Researcher: The target is the plasmid stabilization system protein from Flavobacterium columnare: MKNFKLVIKSNAQLDLKENINWYNQQKKGLGKTFYAYVKKKAKQLQNYPYSAENRYLDIRTAVIEKFPYMLHYIVDYNNKTIIILAVLHTSKNPDTHYIK

The starting design is an 89-residue minibinder: MSKRKKEARKVAEELLEAWEELKEEGVESIQEAVEYMDEVEEELREKYPSVKPSTIEYGVDLYIIAYILGDESQLDALLEEMEEFEEEQ

Computed backbone of the complex, before any changes:
């Protein structure tokens, strides 16, 4: 089975930049560690697109290992694409209507 | 310097060259940078089989972080960090 393609929407790109910067301010190298676990989860989703819980309509949330963050994504099955909408702290109440 | 360490240094040098090419082409998104680097990573694994795949992935991760942050200073010690990573494994 071929891997799904990955698309990271602009809001998710901003989330990554902010999260990496924040972790680097806490400890040298921690942003890299955070990114490594985000990458690991994204690759898992490319192989197993439906493995995470469906929370809202078509939006799924996947826990990032070792960090209190989740990937919010949708699956475009027809195009074999995982679309990452946001990378948010688990305590935040995401308004899925703003994730774009 | 061991063969693995010398080749890890060459991998880091090729990643720095790929970085200069990325700046020249003006890649516009993280997914484009990741797709580009997935191809570079695959080529480097074939070219330098004595270097552990995890070391190449480490260097690629630093590259992508530099891109995400818009901060190439993340690459200032790339050669040294990759050599140390290879030794730790």
């Amino acid at each position: 089975m071929k891997n799904f393609k990955l698309v990271i929407k602009s809001n998710a790109q901003l989330d990554l930049k902010e999260n990496i910067n924040w972790y680097n301010q806490q400890k040298k190298g921690l942003g890299k560690t955070f990114y490594a676990y985000v990458k690991k989860k994204a690759k898992q989703l490319q192989n197993y697109p439906y493995s995470a819980e469906n929370r809202y309509l078509d939006i799924r949330t996947a826990v990032i290992e070792k960090f209190p963050y989740m990937l919010h994504y949708i699956v475009d099955y027809n195009n074999k694409t995982i679309i990452i909408l946001a990378v948010l702290h688990t305590s935040k109440n995401p308004d899925t209507h703003y994730i774009k | 310097m061991s063969k693995r360490k010398k080749e890890a240094r060459k991998v880091a040098e090729e990643l720095l060259e790929a970085w200069e090419e990325l700046k020249e082409e003006g890649v516009e998104s993280i997914q484009e940078a990741v797709e580009y680097m997935d191809e570079v990573e695959e080529e480097l694994r074939e070219k330098y089989p004595s270097v552990k795949p995890s070391t190449i992935e480490y260097g690629v991760d630093l590259y992508i972080i530099a891109y995400i942050l818009g901060d190439e200073s993340q690459l200032d010690a790339l050669l040294e960090e990759m050599e140390e990573f290879e030794e730790e494994q």

Where do they meet?

Modeller: The binder's third helix lies against a helical face of the target that includes I20, K32, Y35 and K39. Its second helix meets target V7 and I8, on a strand, and nearby Q13. All structures and outcomes here are computed predictions, not measurements.

Researcher: Binder I68, in the third helix, touches target K17, I20 and Y35. Will I68V let the binder engage the target more strongly?

Modeller: No, less strongly, by prediction. Valine keeps K17 and I20 but loses Y35. Contacts appear elsewhere, yet the shorter reach probably costs more.

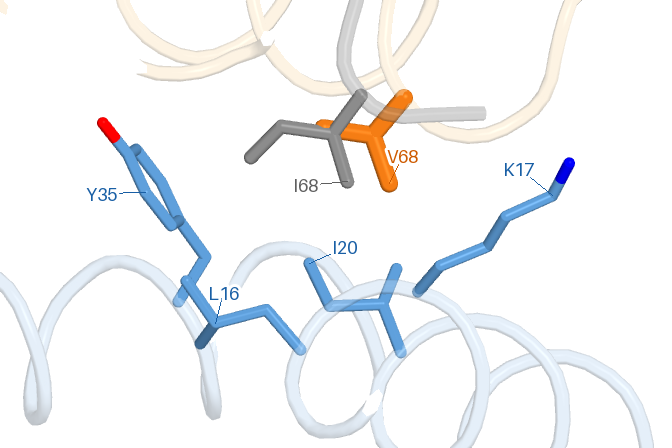
I68V, with the old side chain gray, the new one orange, and target L16, K17, I20 and Y35 blue. Each close-up shows one of several predicted models, with close polar atoms joined by dashes; the text follows the consensus of the predictions, so the two can differ.

Researcher: Binder Q31, in the second helix, rests on target V7 and hydrogen-bonds to the I8 backbone. Is the Q31P variant a stronger binder than the incumbent, our best design so far?

Modeller: No, it is predicted to be weaker, and no reliable pose emerges. Proline lacks a hydrogen-bonding side chain, which may explain it.

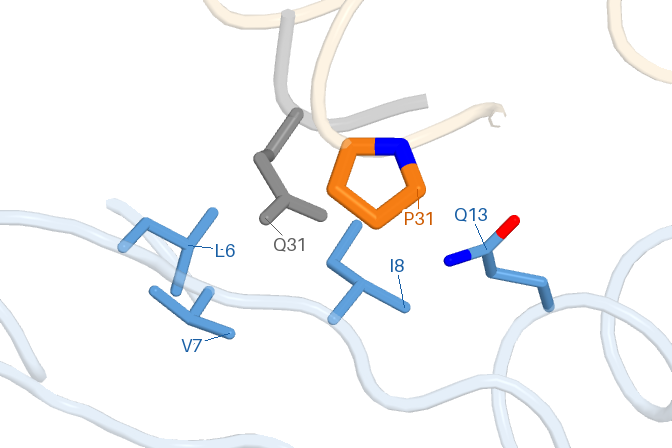
Q31P beside target L6, V7, I8 and Q13.

Researcher: I'm thinking about I65S in the binder's third helix, where isoleucine contacts target K32 and Y35. Worth it?

Modeller: Probably not; binding is predicted to fall sharply. The binder's placement becomes uncertain, plausibly because small, polar serine removes central hydrophobic packing.

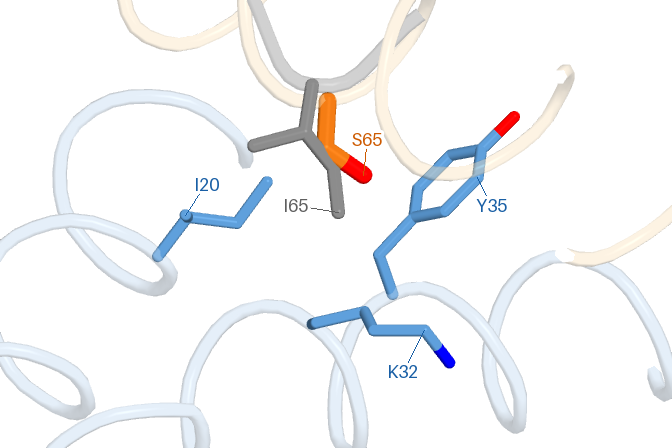
I65S laid onto the earlier design's pose, with target I20, K32 and Y35.

Researcher: Will I65W, against the same target K32 and Y35, strengthen engagement?

Modeller: No, modelled binding is far weaker, with no dependable pose. Tryptophan is hydrophobic but probably too bulky for the space.

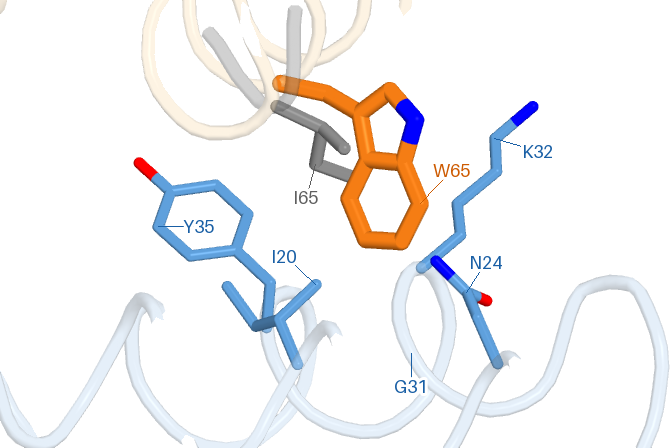
I65W among target I20, N24, G31, K32 and Y35.

Researcher: Binder A77, in the fourth helix, makes no consistent target contact. Does A77D bind more strongly than the incumbent?

Modeller: Yes, it is predicted to, and A77D is carried forward. Aspartate has no consistent contact in this round either, so contacts don't explain the gain. Its negative charge might suit this lysine-rich target.

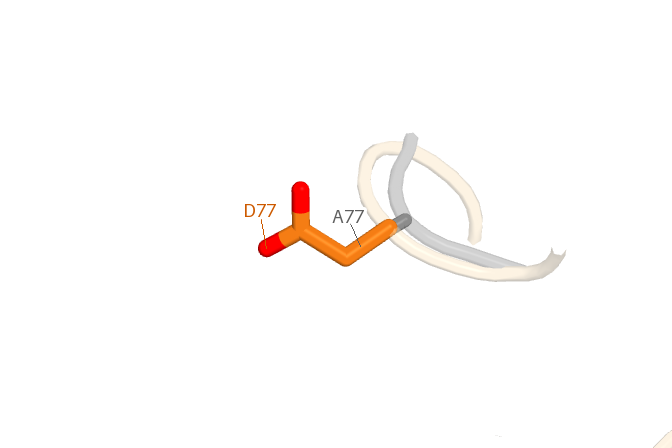
A77D, with no target residue close enough to draw.

Researcher: Binder I64, in the third helix, leans on target Y35. Is I64L worth making?

Modeller: Probably not; a drop in binding is expected. Leucine still touches Y35, so the contacts leave the loss unexplained.

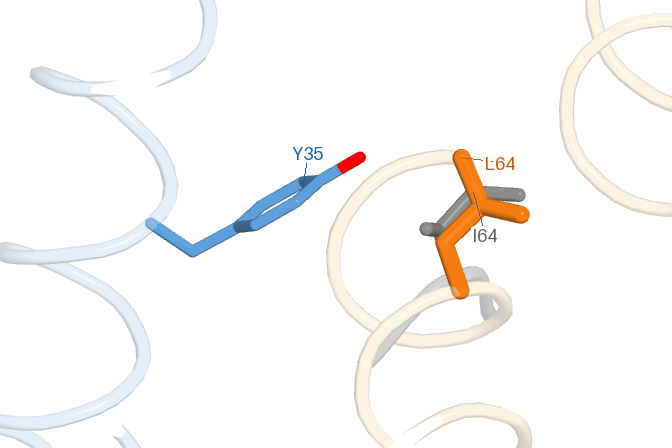
I64L beside target Y35.

Researcher: Back at binder I65, against target K32 and Y35, will I65F give a firmer hold?

Modeller: No, a much weaker one is predicted. The ring keeps both and adds target I20 and G31. However, binder Y58 loses target K32, and binder D61 shifts its packing from target Y35 to K39. The bulk seems to displace its neighbours.

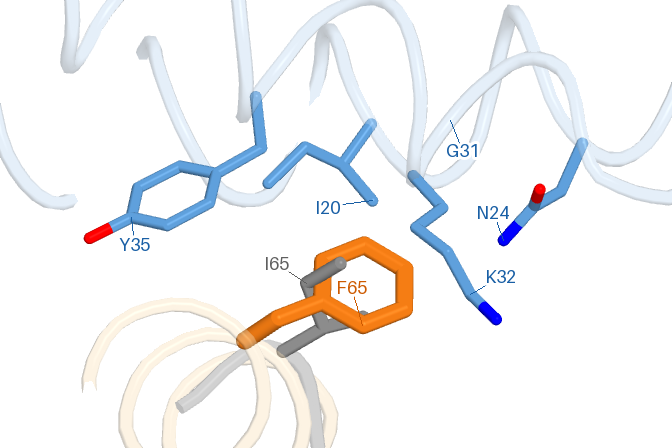
I65F among target I20, N24, G31, K32 and Y35.

Researcher: Binder D61, in the third helix, touches target Y35 and forms a salt bridge with K39. Is D61E stronger than the incumbent?

Modeller: No, far weaker in the prediction. Glutamate lies against target Y35, A36 and K39, but the salt bridge is gone. The extra methylene probably carries the charge out of position.

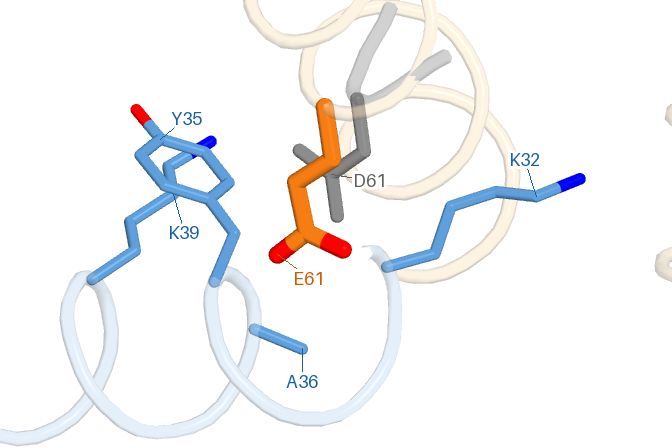
D61E with target K32, Y35, A36 and K39.

Researcher: I'm considering Q31N, where the binder's glutamine meets target V7 and bonds to the I8 backbone. Worth it?

Modeller: Probably, yes. A large gain in binding is predicted, and Q31N joins A77D. Asparagine keeps both interactions and also packs against I8, while binder I65 reaches target I20. The shorter amide may draw the surfaces closer.

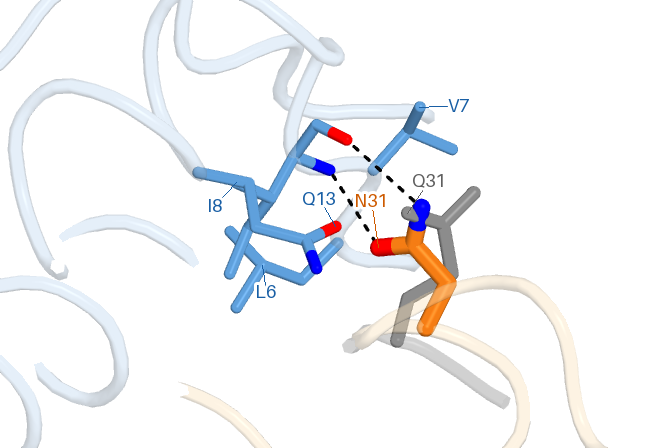
Q31N beside target L6, V7, I8 and Q13.

Researcher: Binder L69, in the third helix, now touches target K17 and I20. Will L69V engage the target more strongly?

Modeller: No, less strongly, as modelled. Valine keeps I20 and trades K17 for target N21, and binder E81 gains a salt bridge to target K32. Leucine's length, or its greater liking for helices, may matter more.

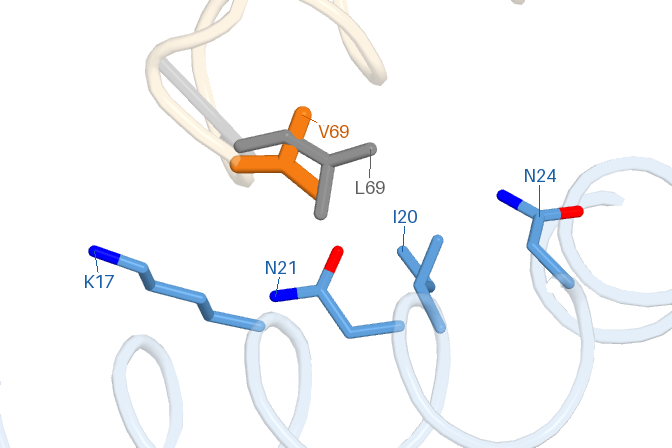
L69V with target K17, I20, N21 and N24.

Researcher: Binder I65 now contacts target I20, K32 and Y35. In this background, is I65S stronger than the incumbent?

Modeller: No, predicted binding is again far weaker. Serine retains I20 and K32 but misses Y35, and binder I30 loses a backbone hydrogen bond to target Q13. This suggests that position 65 needs nonpolar surface against the tyrosine.

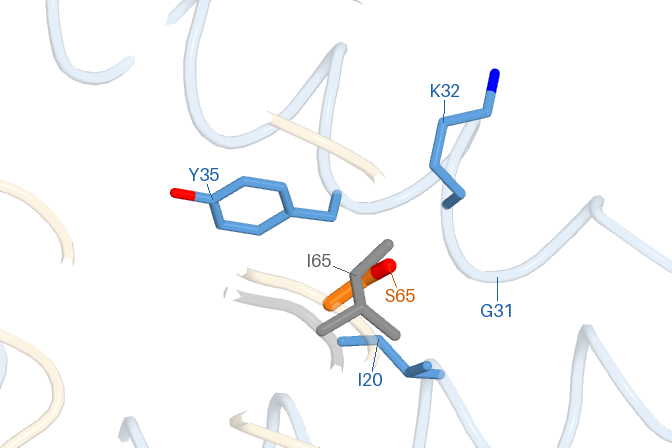
I65S with target I20, G31, K32 and Y35.

Researcher: Binder E24, in the first helix, has no regular partner on the target. Is E24R worthwhile?

Modeller: Not for binding; essentially no change is expected, so the incumbent stays. Arginine finds no partner either, presumably being too distant.

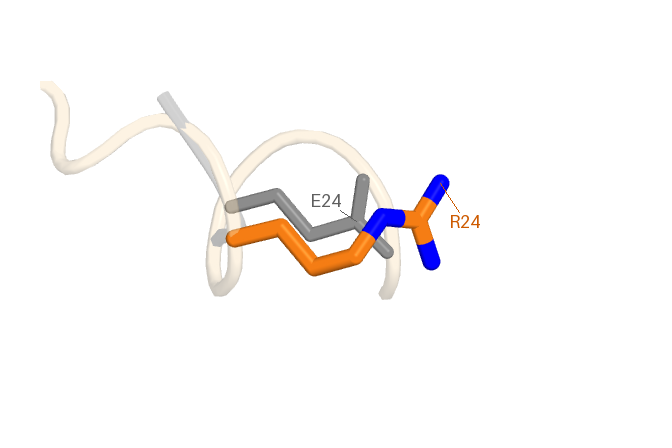
E24R, with no target residue near enough to show.

Researcher: Will I65D tighten the binder's hold where isoleucine meets target I20, K32 and Y35?

Modeller: No, computed binding falls steeply, and the pose is unresolved. Burying a carboxylate against nonpolar surface is probably costly, even beside a lysine.

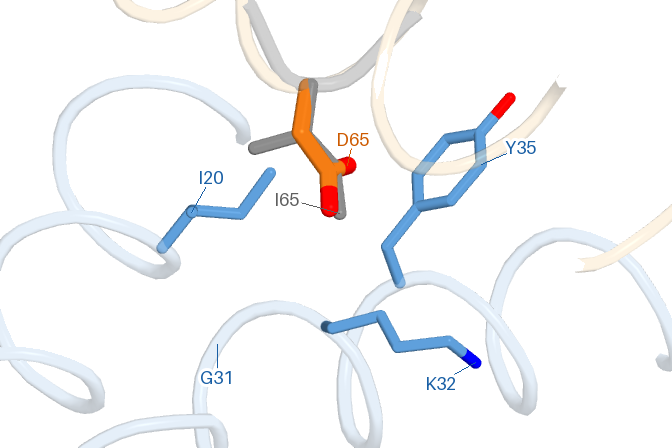
I65D laid onto the earlier design's pose, with target I20, G31, K32 and Y35.

Researcher: At that same spot, facing target I20, K32 and Y35, is I65V stronger than the incumbent?

Modeller: Yes, stronger by prediction, and the substitution is kept. Valine preserves those contacts, and binder D61 gains packing against target K32. A slightly smaller, still hydrophobic side chain may let the helix settle more snugly.

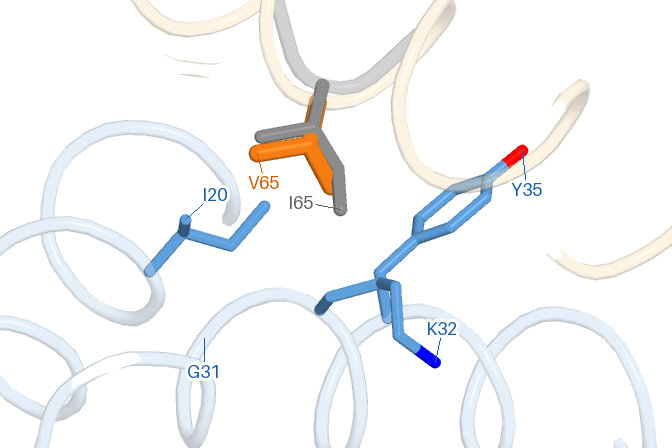
I65V with target I20, G31, K32 and Y35.

Researcher: Binder E28 sits in a loop without lasting target contact. Is E28K worth it?

Modeller: Not for binding, which is predicted to stay about level, so E28 remains. Lysine makes no lasting contact either. Binder I30 loses its packing with target I8 and its hydrogen bond to Q13, apparently at little cost.

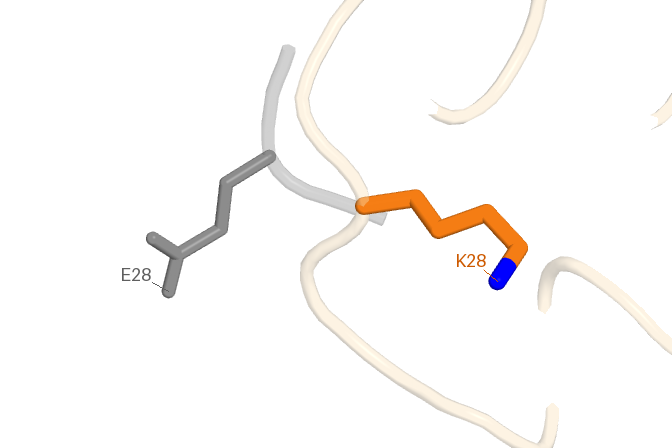
E28K, with the old binder laid onto the new pose and no target residue close enough to draw.

Researcher: Binder L79, in the fourth helix, also lacks a stable target contact. Will L79E increase engagement?

Modeller: No, it is expected to bind about as strongly, and the incumbent stands. Glutamate likewise stays off the target, suggesting that added negative charge doesn't help everywhere.

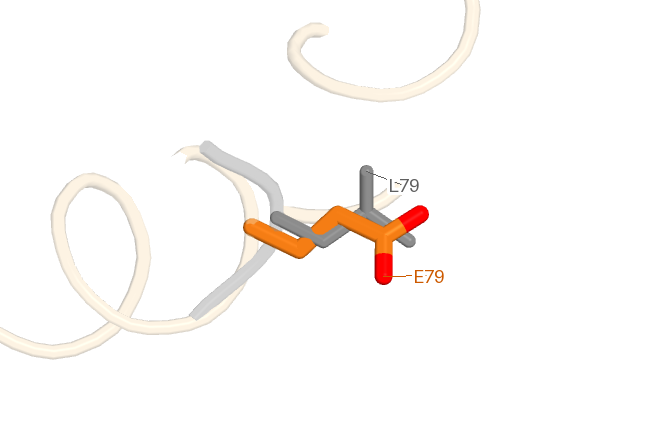
L79E, with no target residue within drawing range.

Researcher: Returning to binder I64, against target Y35, is I64M stronger than the incumbent?

Modeller: No, about equivalent in the prediction, so isoleucine stays. Methionine keeps Y35. Binder D38 gains a salt bridge to target K43 and binder Q74 a hydrogen bond to target N24, while binder I30 loses target I8 and its bond to Q13. These changes may cancel.

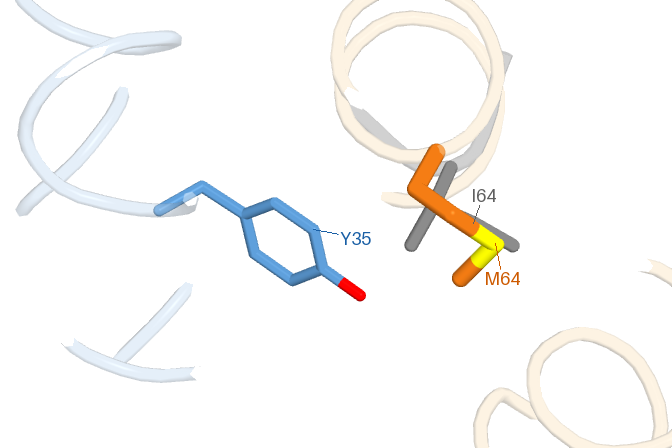
I64M beside target Y35.

Researcher: Binder E57, in the third helix, lies against target K39 and forms a salt bridge with it. Is E57P worth making?

Modeller: Probably not; a large loss of binding is predicted. Proline has no persistent target contact, binder I30 loses target I8 and its bond to Q13, and binder I68 loses target L16. The missing charge pair and a disturbed helix could both contribute.

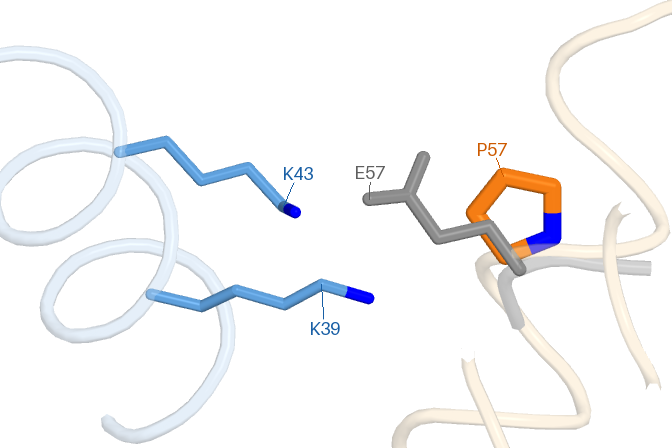
E57P with target K39 and K43.

Researcher: Which design comes out best overall?

Modeller: The one carrying Q31N, I65V and A77D, predicted to bind far better than the start, with a confidently modelled interface: MSKRKKEARKVAEELLEAWEELKEEGVESINEAVEYMDEVEEELREKYPSVKPSTIEYGVDLYIVAYILGDESQLDDLLEEMEEFEEEQ

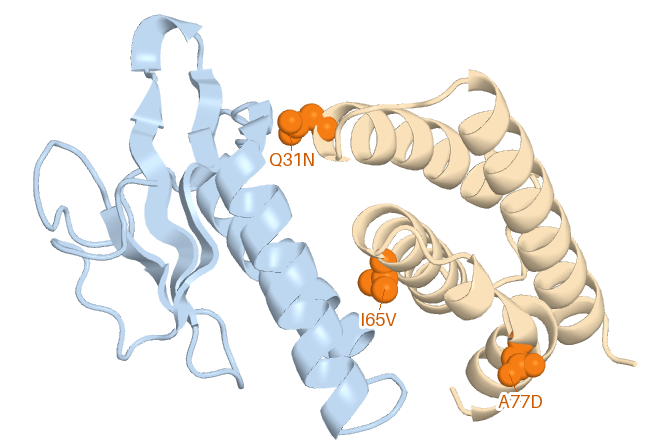
The final complex, with the target pale blue, the binder pale orange and side chains that differ from the start as orange spheres.

Researcher: So what does this target want from a binder?

Modeller: The predictions favor a closely fitted hydrophobic patch over target I20 and Y35. Binder position 65 does best with compact valine, tolerates isoleucine, and fares badly with aromatic rings, serine or aspartate. Its neighbours seem to need more reach: I68 and L69 both outperform valine, while position 64 prefers isoleucine or methionine to leucine.

Beside that patch, they favor acidic side chains placed to meet the target's lysines. Binder E57 and D61 both pair with target K39, while binder Y58 and L62 rest on target K32. Binder D77 forms a salt bridge with target K28 in the final model, although that pairing is not evident in the round that introduces it.

At the target's strand, they favor a short amide, binder N31, bonding to the I8 backbone, with binder I30 packed alongside. They argue against proline at binder positions 31 or 57 and against lengthening D61, and they show no benefit from the charge changes at binder positions 24, 28 and 79.